# A minibinder for an asymmetrical bis(5'-nucleosyl)-tetraphosphatase

The target, an asymmetrical bis(5'-nucleosyl)-tetraphosphatase from Candidatus Verstraetearchaeota: MYLKKEKSAGFLIFKKDNNTIKYLFLKSKGRYDVPKGVQETGESEFEAALRELREETGINEVKVIPLFKKKIEYFYRLGKDNIKKEVTYFLGETNVDDIKVSKEHDGYEWLTKEEVFSKIKYENIRRLVEDAEKFIKNLNKEDV

The starting binder, 76 residues long: DDDELLEDLIEQLDFLGKNTTPKEIKKLYRQIVKKFKNNPKRIPEYLKVILKMYEKKTGKSITAEEFLKEVEKDEQ

This is the structural model for those sequences.
């Protein structure tokens, strides 16, 4: 039995819309995904996340929110292999309205936290968004 | 993990130095102080990274003392 590792990195992207925080999700055949992709040899997690963000969404200018980094682990079976997939997520804000989805996805959607909980069945993604929203709201408190 | 956050900031130094304002860099320092108020001995390590980030953005060397004065001015 083999345990193989796959490392990916991505960005949870948000925008502020009239005191509402919305998060960017890419769509593929009824599934929602946070922008992410496999980390290449010689890349840091952060470099991979930025590259994948540009490739999958066309976002080149992101305001990175420092001090936020979350890892999500999955385990699944592919043939005889057991795969440990690890995705590291950074947090970024954008004011770009024009999302240019890569051809591997069929759309995108901006979701509130409540909509994420309603539409997305993966508990780890729900917690990622919950943690991000708490973090973002605490940043606003420090501005006062 | 405190060590992981420091490594992350070091990794992000060039990006943040180019893409943040001096005011935002000072705010980041305040966030670090708040986050580590119960373990403040690590704050000087973070300050070193913050100073490099500030120098990269402003093009000027700044001492820790000078930077901290700038942070205090913004808190008024």
């Amino acid at each position: 039995m083999y345990l193989k590792k796959e490392k990916s990195a991505g960005f949870l992207i948000f925008k502020k819309d009239n005191n509402t925080i919305k998060y960017l999700f890419l769509k593929s055949k009824g599934r929602y995904d946070v922008p992410k992709g496999v980390q290449e040899t010689g890349e840091s997690e952060f470099e991979a996340a930025l590259r994948e963000l540009r490739e999958e969404t066309g976002i080149n200018e992101v305001k990175v929110i420092p001090l936020f980094k979350k890892k999500i682990e999955y385990f699944y079976r592919l043939g005889k292999d057991n795969i440990k997939k690890e995705v590291t997520y950074f947090l970024g804000e954008t004011n770009v309205d024009d999302i240019k989805v890569s051809k591997e996805h069929d759309g995108y959607e901006w979701l509130t936290k409540e909509e994420v909980f309603s539409k997305i069945k993966y508990e780890n993604i729900r917690r990622l968004v919950e943690d991000a929203e708490k973090f973002i709201k605490n940043l606003n408190k420090e501005d006062v | 993990d405190d060590d992981e956050l420091l490594e992350d900031l070091i990794e992000q130094l060039d990006f943040l130095g180019k893409n943040t304002t001096p005011k935002e860099i000072k705010k980041l320092y305040r966030q670090i102080v708040k986050k580590f108020k119960n373990n403040p001995k690590r704050i000087p390590e973070y300050l070193k990274v913050i100073l490099k980030m500030y120098e990269k953005k402003t093009g000027k060397s700044i001492t820790a003392e000078e930077f901290l004065k700038e942070v205090e001015k913004d808190e008024q």

The site centres on a hydrophobic patch formed by the target's helical Phe46 and Leu50 and its loop residues Val64, Pro66 and Leu67. Lys69 and Lys71 flank the patch, as does a helix carrying Phe135, Leu139 and Glu142. The binder meets this surface with its first two helices.

All structures and outcomes here are computed predictions, untested by experiment. Each round is compared with the current lead, initially the starting binder.

## Round 1: Leu9Thr and Gln12Asn

These swaps come out far behind in the prediction, with no reliable placement of the binder. In its first helix, Leu9 rests on target Leu67 and Gln12 on target Phe46. The shorter, polar replacements may leave that patch poorly covered.

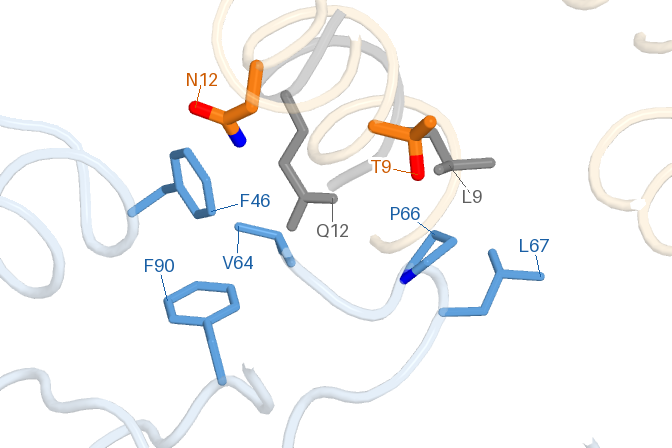
Gln12Asn and Leu9Thr near target Phe46, Pro66 and Leu67, with old side chains gray, new ones orange and target residues blue. These views use one predicted model apiece and draw its polar contacts as dashes; the text goes by what most predictions agree on, which may be fewer bonds.

## Round 2: Leu5Met, Phe15Tyr, Gln31Trp and Lys34Asn

Predicted binding is about unchanged, and the current lead stays. Met5 keeps leucine's contact with target Leu67, while Tyr15 adds a hydrogen bond to the target's Val62 backbone. In the second helix, Trp31 trades target Leu139 for Leu67, Phe135 and Glu142, and Asn34 only grazes Glu142. Gains and losses may cancel.

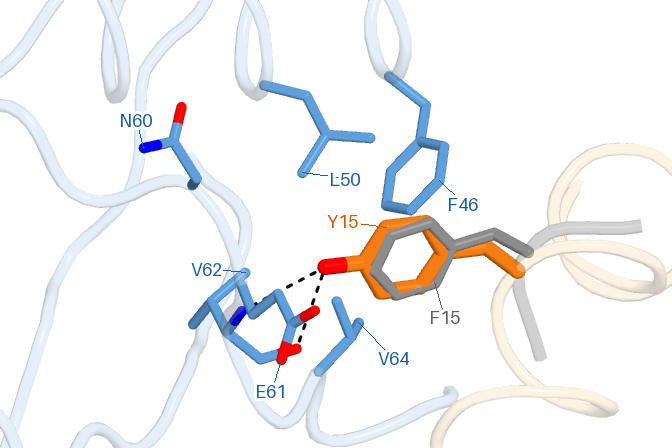
Phe15Tyr beside target Phe46, Leu50, Val62 and Val64.

## Round 3: Gln12Ile

Gln12Ile is predicted to improve binding and gives a new lead. Glutamine lies against target Phe46, whereas isoleucine also reaches Val64 and Pro66. A branched hydrocarbon probably suits this nonpolar surface better than an amide, which pays a price for shedding water.

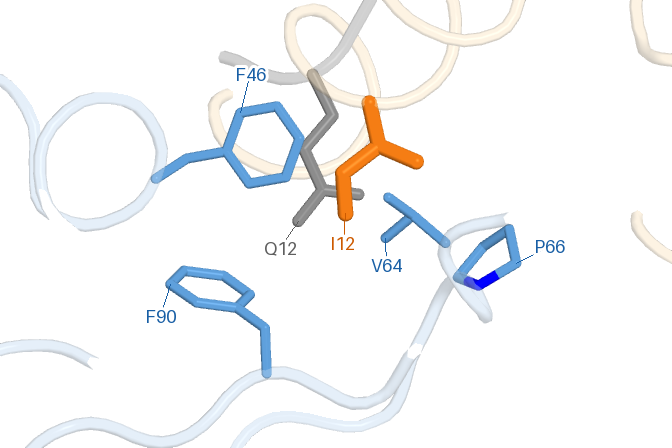
Gln12Ile among target Phe46, Val64, Pro66 and Phe90.

## Round 4: Lys34Arg

Lys34Arg finishes about level in the prediction and is not kept. Lysine has no lasting partner, while arginine forms a salt bridge with target Glu142. Ion pairs at an interface's edge compete with water, which may explain the lack of gain.

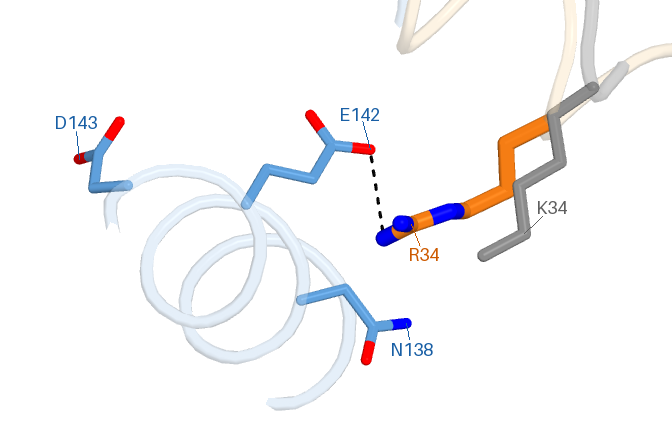
Lys34Arg near target Asn138, Glu142 and Asp143.

## Round 5: Ile12Leu and Phe15Tyr

The pair is predicted to impair binding severely, leaving no dependable model of the complex. Both original residues sit against target Phe46 and Val64. Since Tyr15 is accommodated in round 2, suspicion falls on leucine's different branching, though neither swap is isolated here.

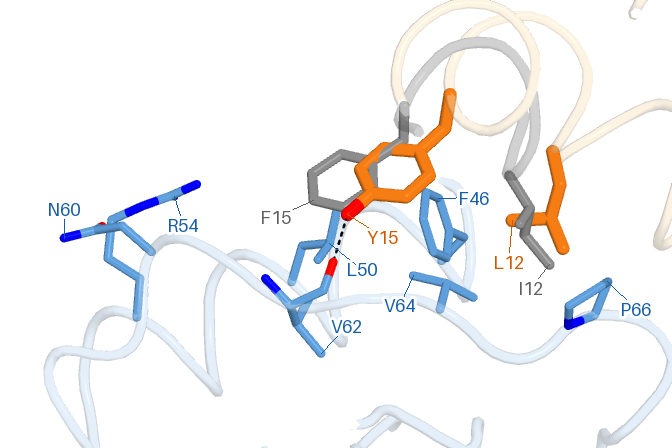
Phe15Tyr and Ile12Leu beside target Phe46, Leu50, Val64 and Pro66.

## Round 6: Leu5Gln, Asp8Asn, Glu11Leu and Glu24Arg

This variant falls far behind in the prediction, and its position is uncertain. The swaps remove the acids that pair Asp8 with target Lys69 and Glu24 with target Lys63. They also replace Glu11, which hydrogen-bonds to target Ser44, and Leu5, which leans on target Leu67. Any of these changes could matter.

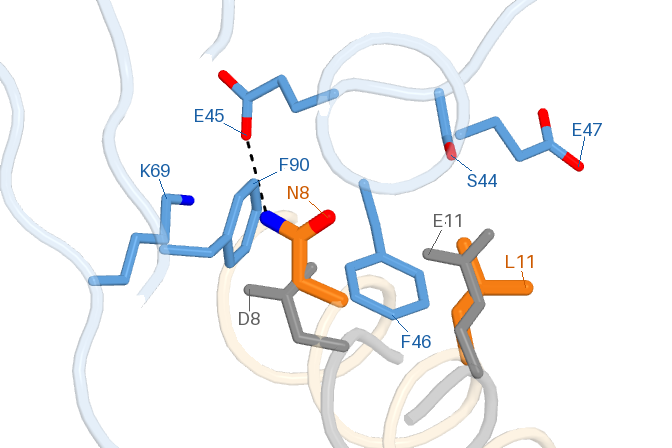
Asp8Asn and Glu11Leu near target Ser44, Phe46 and Lys69.

## Round 7: Gln31Arg

With Gln31Arg the binder is predicted to bind more tightly, and it becomes the current lead. Glutamine rests on target Leu139. Arginine keeps that contact, extends to Phe135 and forms a salt bridge with Glu142. Its long stem and charged tip appear to suit this mixed surface, although binder Lys27 loses a hydrogen bond to the target's Leu139 backbone.

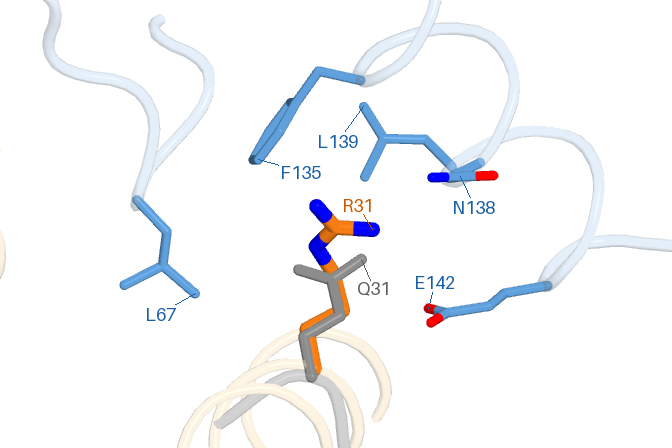
Gln31Arg against target Phe135, Leu139 and Glu142.

## Round 8: Glu11Gly

Glu11Gly alone is predicted to weaken binding greatly, and no trustworthy pose emerges. Despite the like charge of target Glu47 nearby, Glu11 hydrogen-bonds to target Ser44 and lies against Phe46. Glycine offers no side chain for either role and may also loosen the first helix.

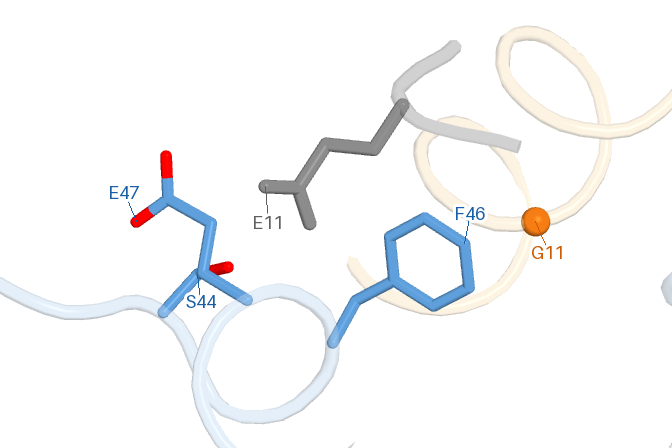
Glu11Gly, laid onto the earlier design's pose, near target Ser44, Phe46 and Glu47.

## Round 9: Phe15Tyr and Lys34Arg

Together these come out ahead in the prediction, and both are carried forward. Tyr15 preserves the ring's packing on target Phe46, Leu50, Val62 and Val64, and hydrogen-bonds to the Val62 backbone. Arg34 merely brushes target Asn138 and Glu142, much as lysine brushes Glu142. The new hydrogen bond is a plausible cause, but tyrosine is never tested alone.

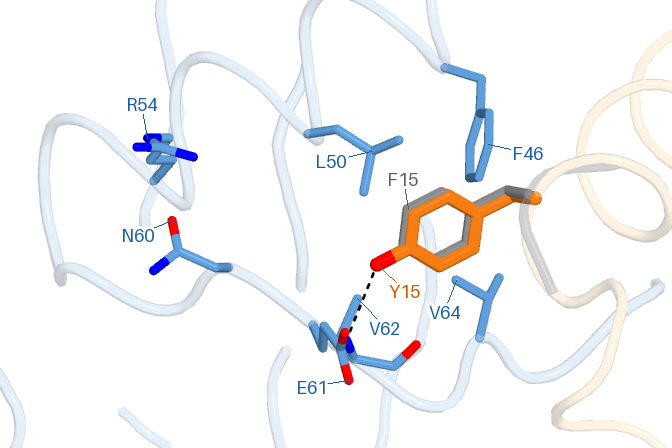
Phe15Tyr among target Phe46, Leu50, Val62 and Val64.

## Round 10: Tyr15Trp, Leu16Met, Glu24Gln and Leu28Ile

The variant is predicted to bind far more weakly. Trp15, lacking a hydroxyl, loses both the packing and the hydrogen bond at target Val62. Met16 gives up leucine's light contacts, Gln24 drops the salt bridge with target Lys63, and Ile28 keeps target Pro66 but loses Leu67. These losses may add up.

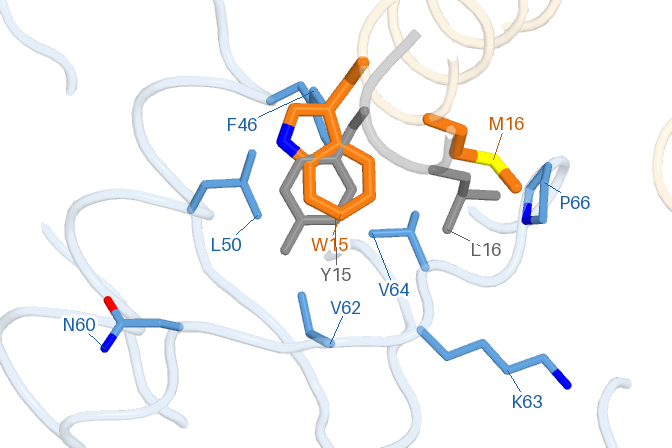
Tyr15Trp and Leu16Met near target Phe46, Val62, Val64 and Pro66.

## Round 11: Ile12Asn, Arg31Gln, Ile32Met and Arg34Lys

Predicted binding drops sharply, and the binder cannot be placed with confidence. Asn12 puts a polar group where isoleucine covers target Phe46, Val64 and Pro66, and Gln31 undoes the gain-making swap of round 7. Both are likelier causes than the changes to Ile32 and Arg34, which only skim the target.

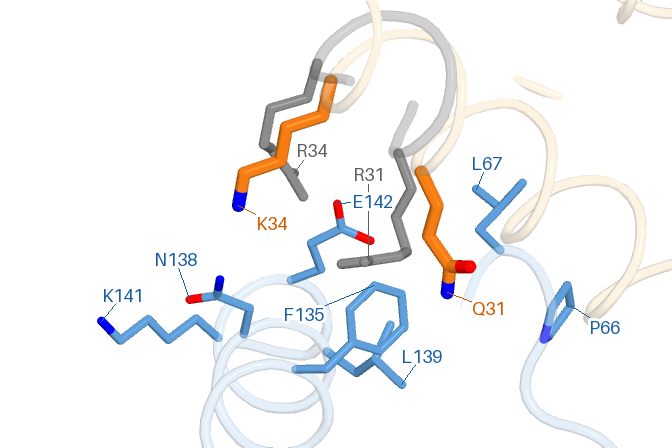
Arg31Gln and Arg34Lys near target Phe135, Leu139 and Glu142.

## Round 12: Asp8Glu, Ile12Ser, Leu16Ile and Glu75Lys

These swaps leave the design far behind in the prediction. Ser12 keeps only target Phe46 from isoleucine's contacts. Glu8 exchanges the salt bridge with target Lys69 for a hydrogen bond to the Leu67 backbone, and binder Glu11 loses its bond to target Ser44. Ile16 settles on target Val64 and Pro66, apparently without compensating, and position 75 stays clear of the target.

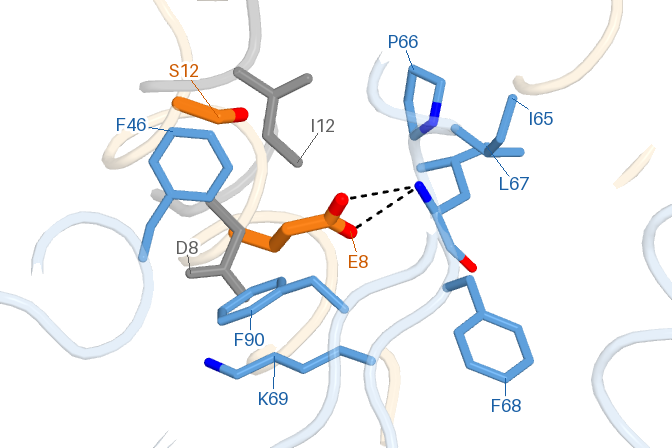
Asp8Glu and Ile12Ser near target Phe46, Pro66, Leu67 and Lys69.

## Round 13: Glu4Phe, Leu9Ile, Arg34Tyr and Glu75Arg

This set is predicted to impair binding. Phe4 lies along target Leu67, Phe68 and Lys69, but forfeits glutamate's salt bridges with Lys69 and Lys71. Ile9 gains target Leu67, Tyr34 finds no partner and Arg75 grazes target Val144. The extra packing may not repay the lost charge pairing.

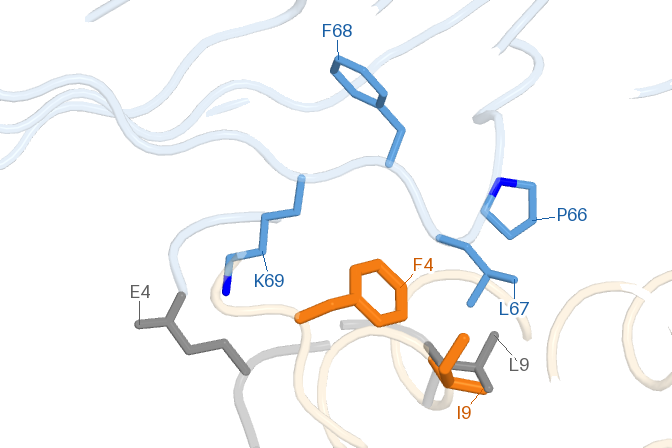
Glu4Phe and Leu9Ile near target Leu67, Phe68 and Lys69, with the old binder laid onto the new pose.

## Round 14: Leu5Asp, Leu9Phe, Lys26Arg and Glu75Leu

The prediction puts this variant ahead, and all its swaps enter the current lead. Asp5 turns a faint contact with target Lys69 into a salt bridge, while binder Glu4 shifts from that lysine to target Lys7. Phe9 covers target Pro66 and Leu67, where leucine only grazes Pro66. Arg26 and Leu75 make no lasting contact, so the gain probably comes from the first helix. It arrives despite the loss of Glu24's salt bridge with target Lys63.

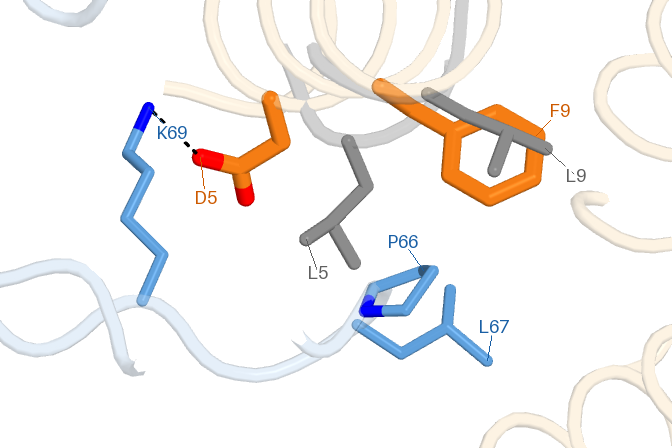
Leu9Phe and Leu5Asp beside target Pro66, Leu67 and Lys69.

## Round 15: Glu4Gln, Phe9Trp, Arg31Gly and Lys35Arg

A large loss of binding is predicted, with no settled pose. Gln4 lacks the charge that pairs with target Lys7 and Lys71, and Gly31 cannot reach the target's Pro66 backbone or Leu139 as arginine does. Trp9 and Arg35 enlarge residues already touching target Leu67 and might crowd it.

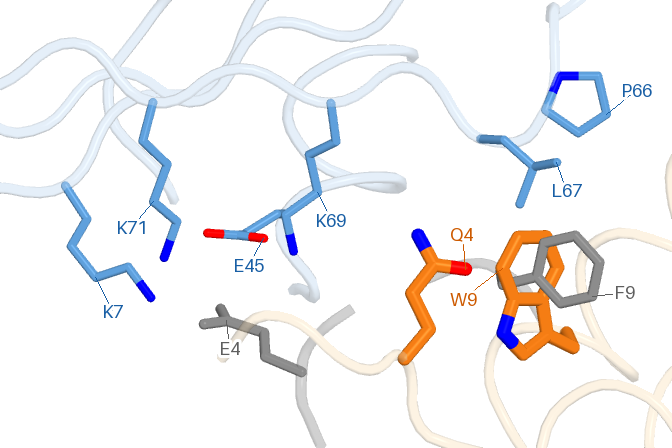
Glu4Gln and Phe9Trp, laid onto the earlier design's pose, near target Lys7, Pro66, Leu67 and Lys71.

## Round 16: Tyr15Val and Arg31Phe

This pair is predicted to bind much more weakly. Val15 retains only target Phe46, losing Leu50, Val62, Val64 and the backbone hydrogen bond. Phe31 spreads over target Leu67, Phe135, Asn138 and Leu139, but gives up arginine's bond to the Pro66 backbone. Since an aromatic at 31 is accommodated in round 2, the small valine is the likelier cause.

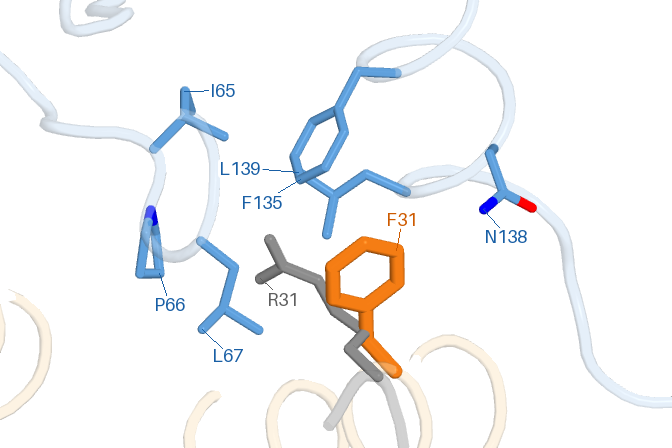
Arg31Phe among target Leu67, Phe135, Asn138 and Leu139.

## Round 17: Glu65Lys

Glu65Lys leaves predicted binding essentially unchanged and is not adopted. This position, in the binder's fourth helix, has no lasting target contact with either charge.

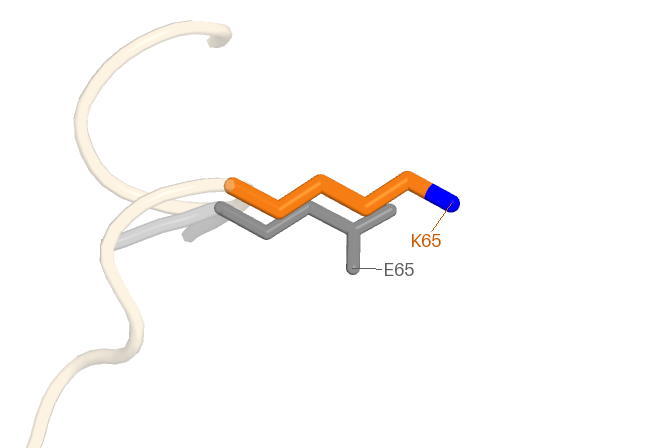
Glu65Lys, with no target residue close enough to be drawn.

## Round 18: Lys37Pro

Lys37Pro comes out behind in the prediction. Neither residue engages the target from this binder loop, so contacts do not explain the result. Proline may constrain the backbone just after the second helix.

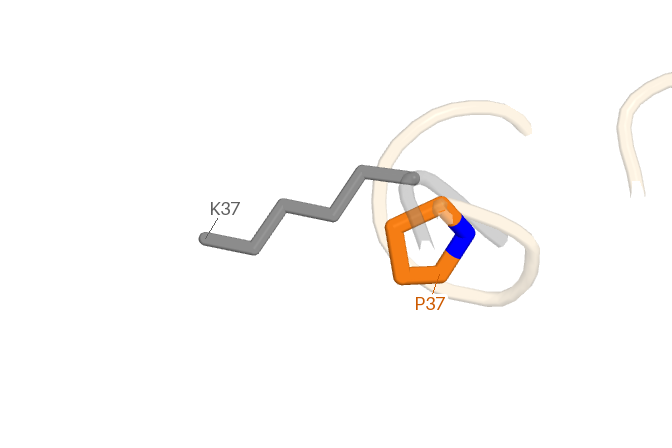
Lys37Pro, with no target residue near enough to appear.

## The final design

The best design is that of round 14: DDDEDLEDFIEILDYLGKNTTPKEIRKLYRRIVRKFKNNPKRIPEYLKVILKMYEKKTGKSITAEEFLKEVEKDLQ

It carries Leu5Asp, Leu9Phe, Gln12Ile, Phe15Tyr, Lys26Arg, Gln31Arg, Lys34Arg and Glu75Leu. It comes out far ahead of the starting binder in the prediction, with a confidently modelled interface.

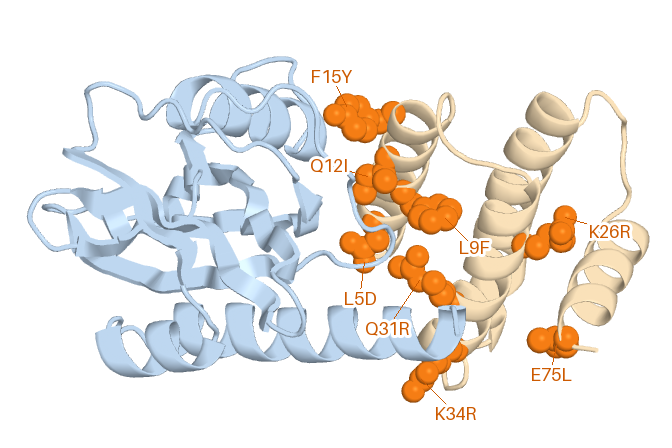
The final complex, with the target pale blue, the binder pale orange and side chains that differ from the start as orange spheres.

## What this target wants from a binder

The predictions favor a hydrophobic centre on the binder's first helix. Isoleucine at 12 covers target Phe46, Val64, Pro66 and Phe90. Tyrosine at 15 supplies a ring for Phe46 and Leu50 and a hydroxyl for the Val62 backbone, while phenylalanine at 9 covers Pro66 and Leu67.

Beside this centre, they favor acids at binder positions 4, 5 and 8, facing target Lys7, Lys69 and Lys71, and glutamate at 11 for target Ser44. In the second helix, Leu28, Ile32 and Lys35 gather around target Leu67. Arginine is favored at 31, where it finally engages the target's Pro66 backbone and Leu139, while Arg34 pairs with target Glu142.

Single swaps argue against glycine at 11 and proline at 37. Combined swaps suggest, less firmly, avoiding small polar residues or leucine at 12, valine or tryptophan at 15, and loss of the negative charge at 4 or 8.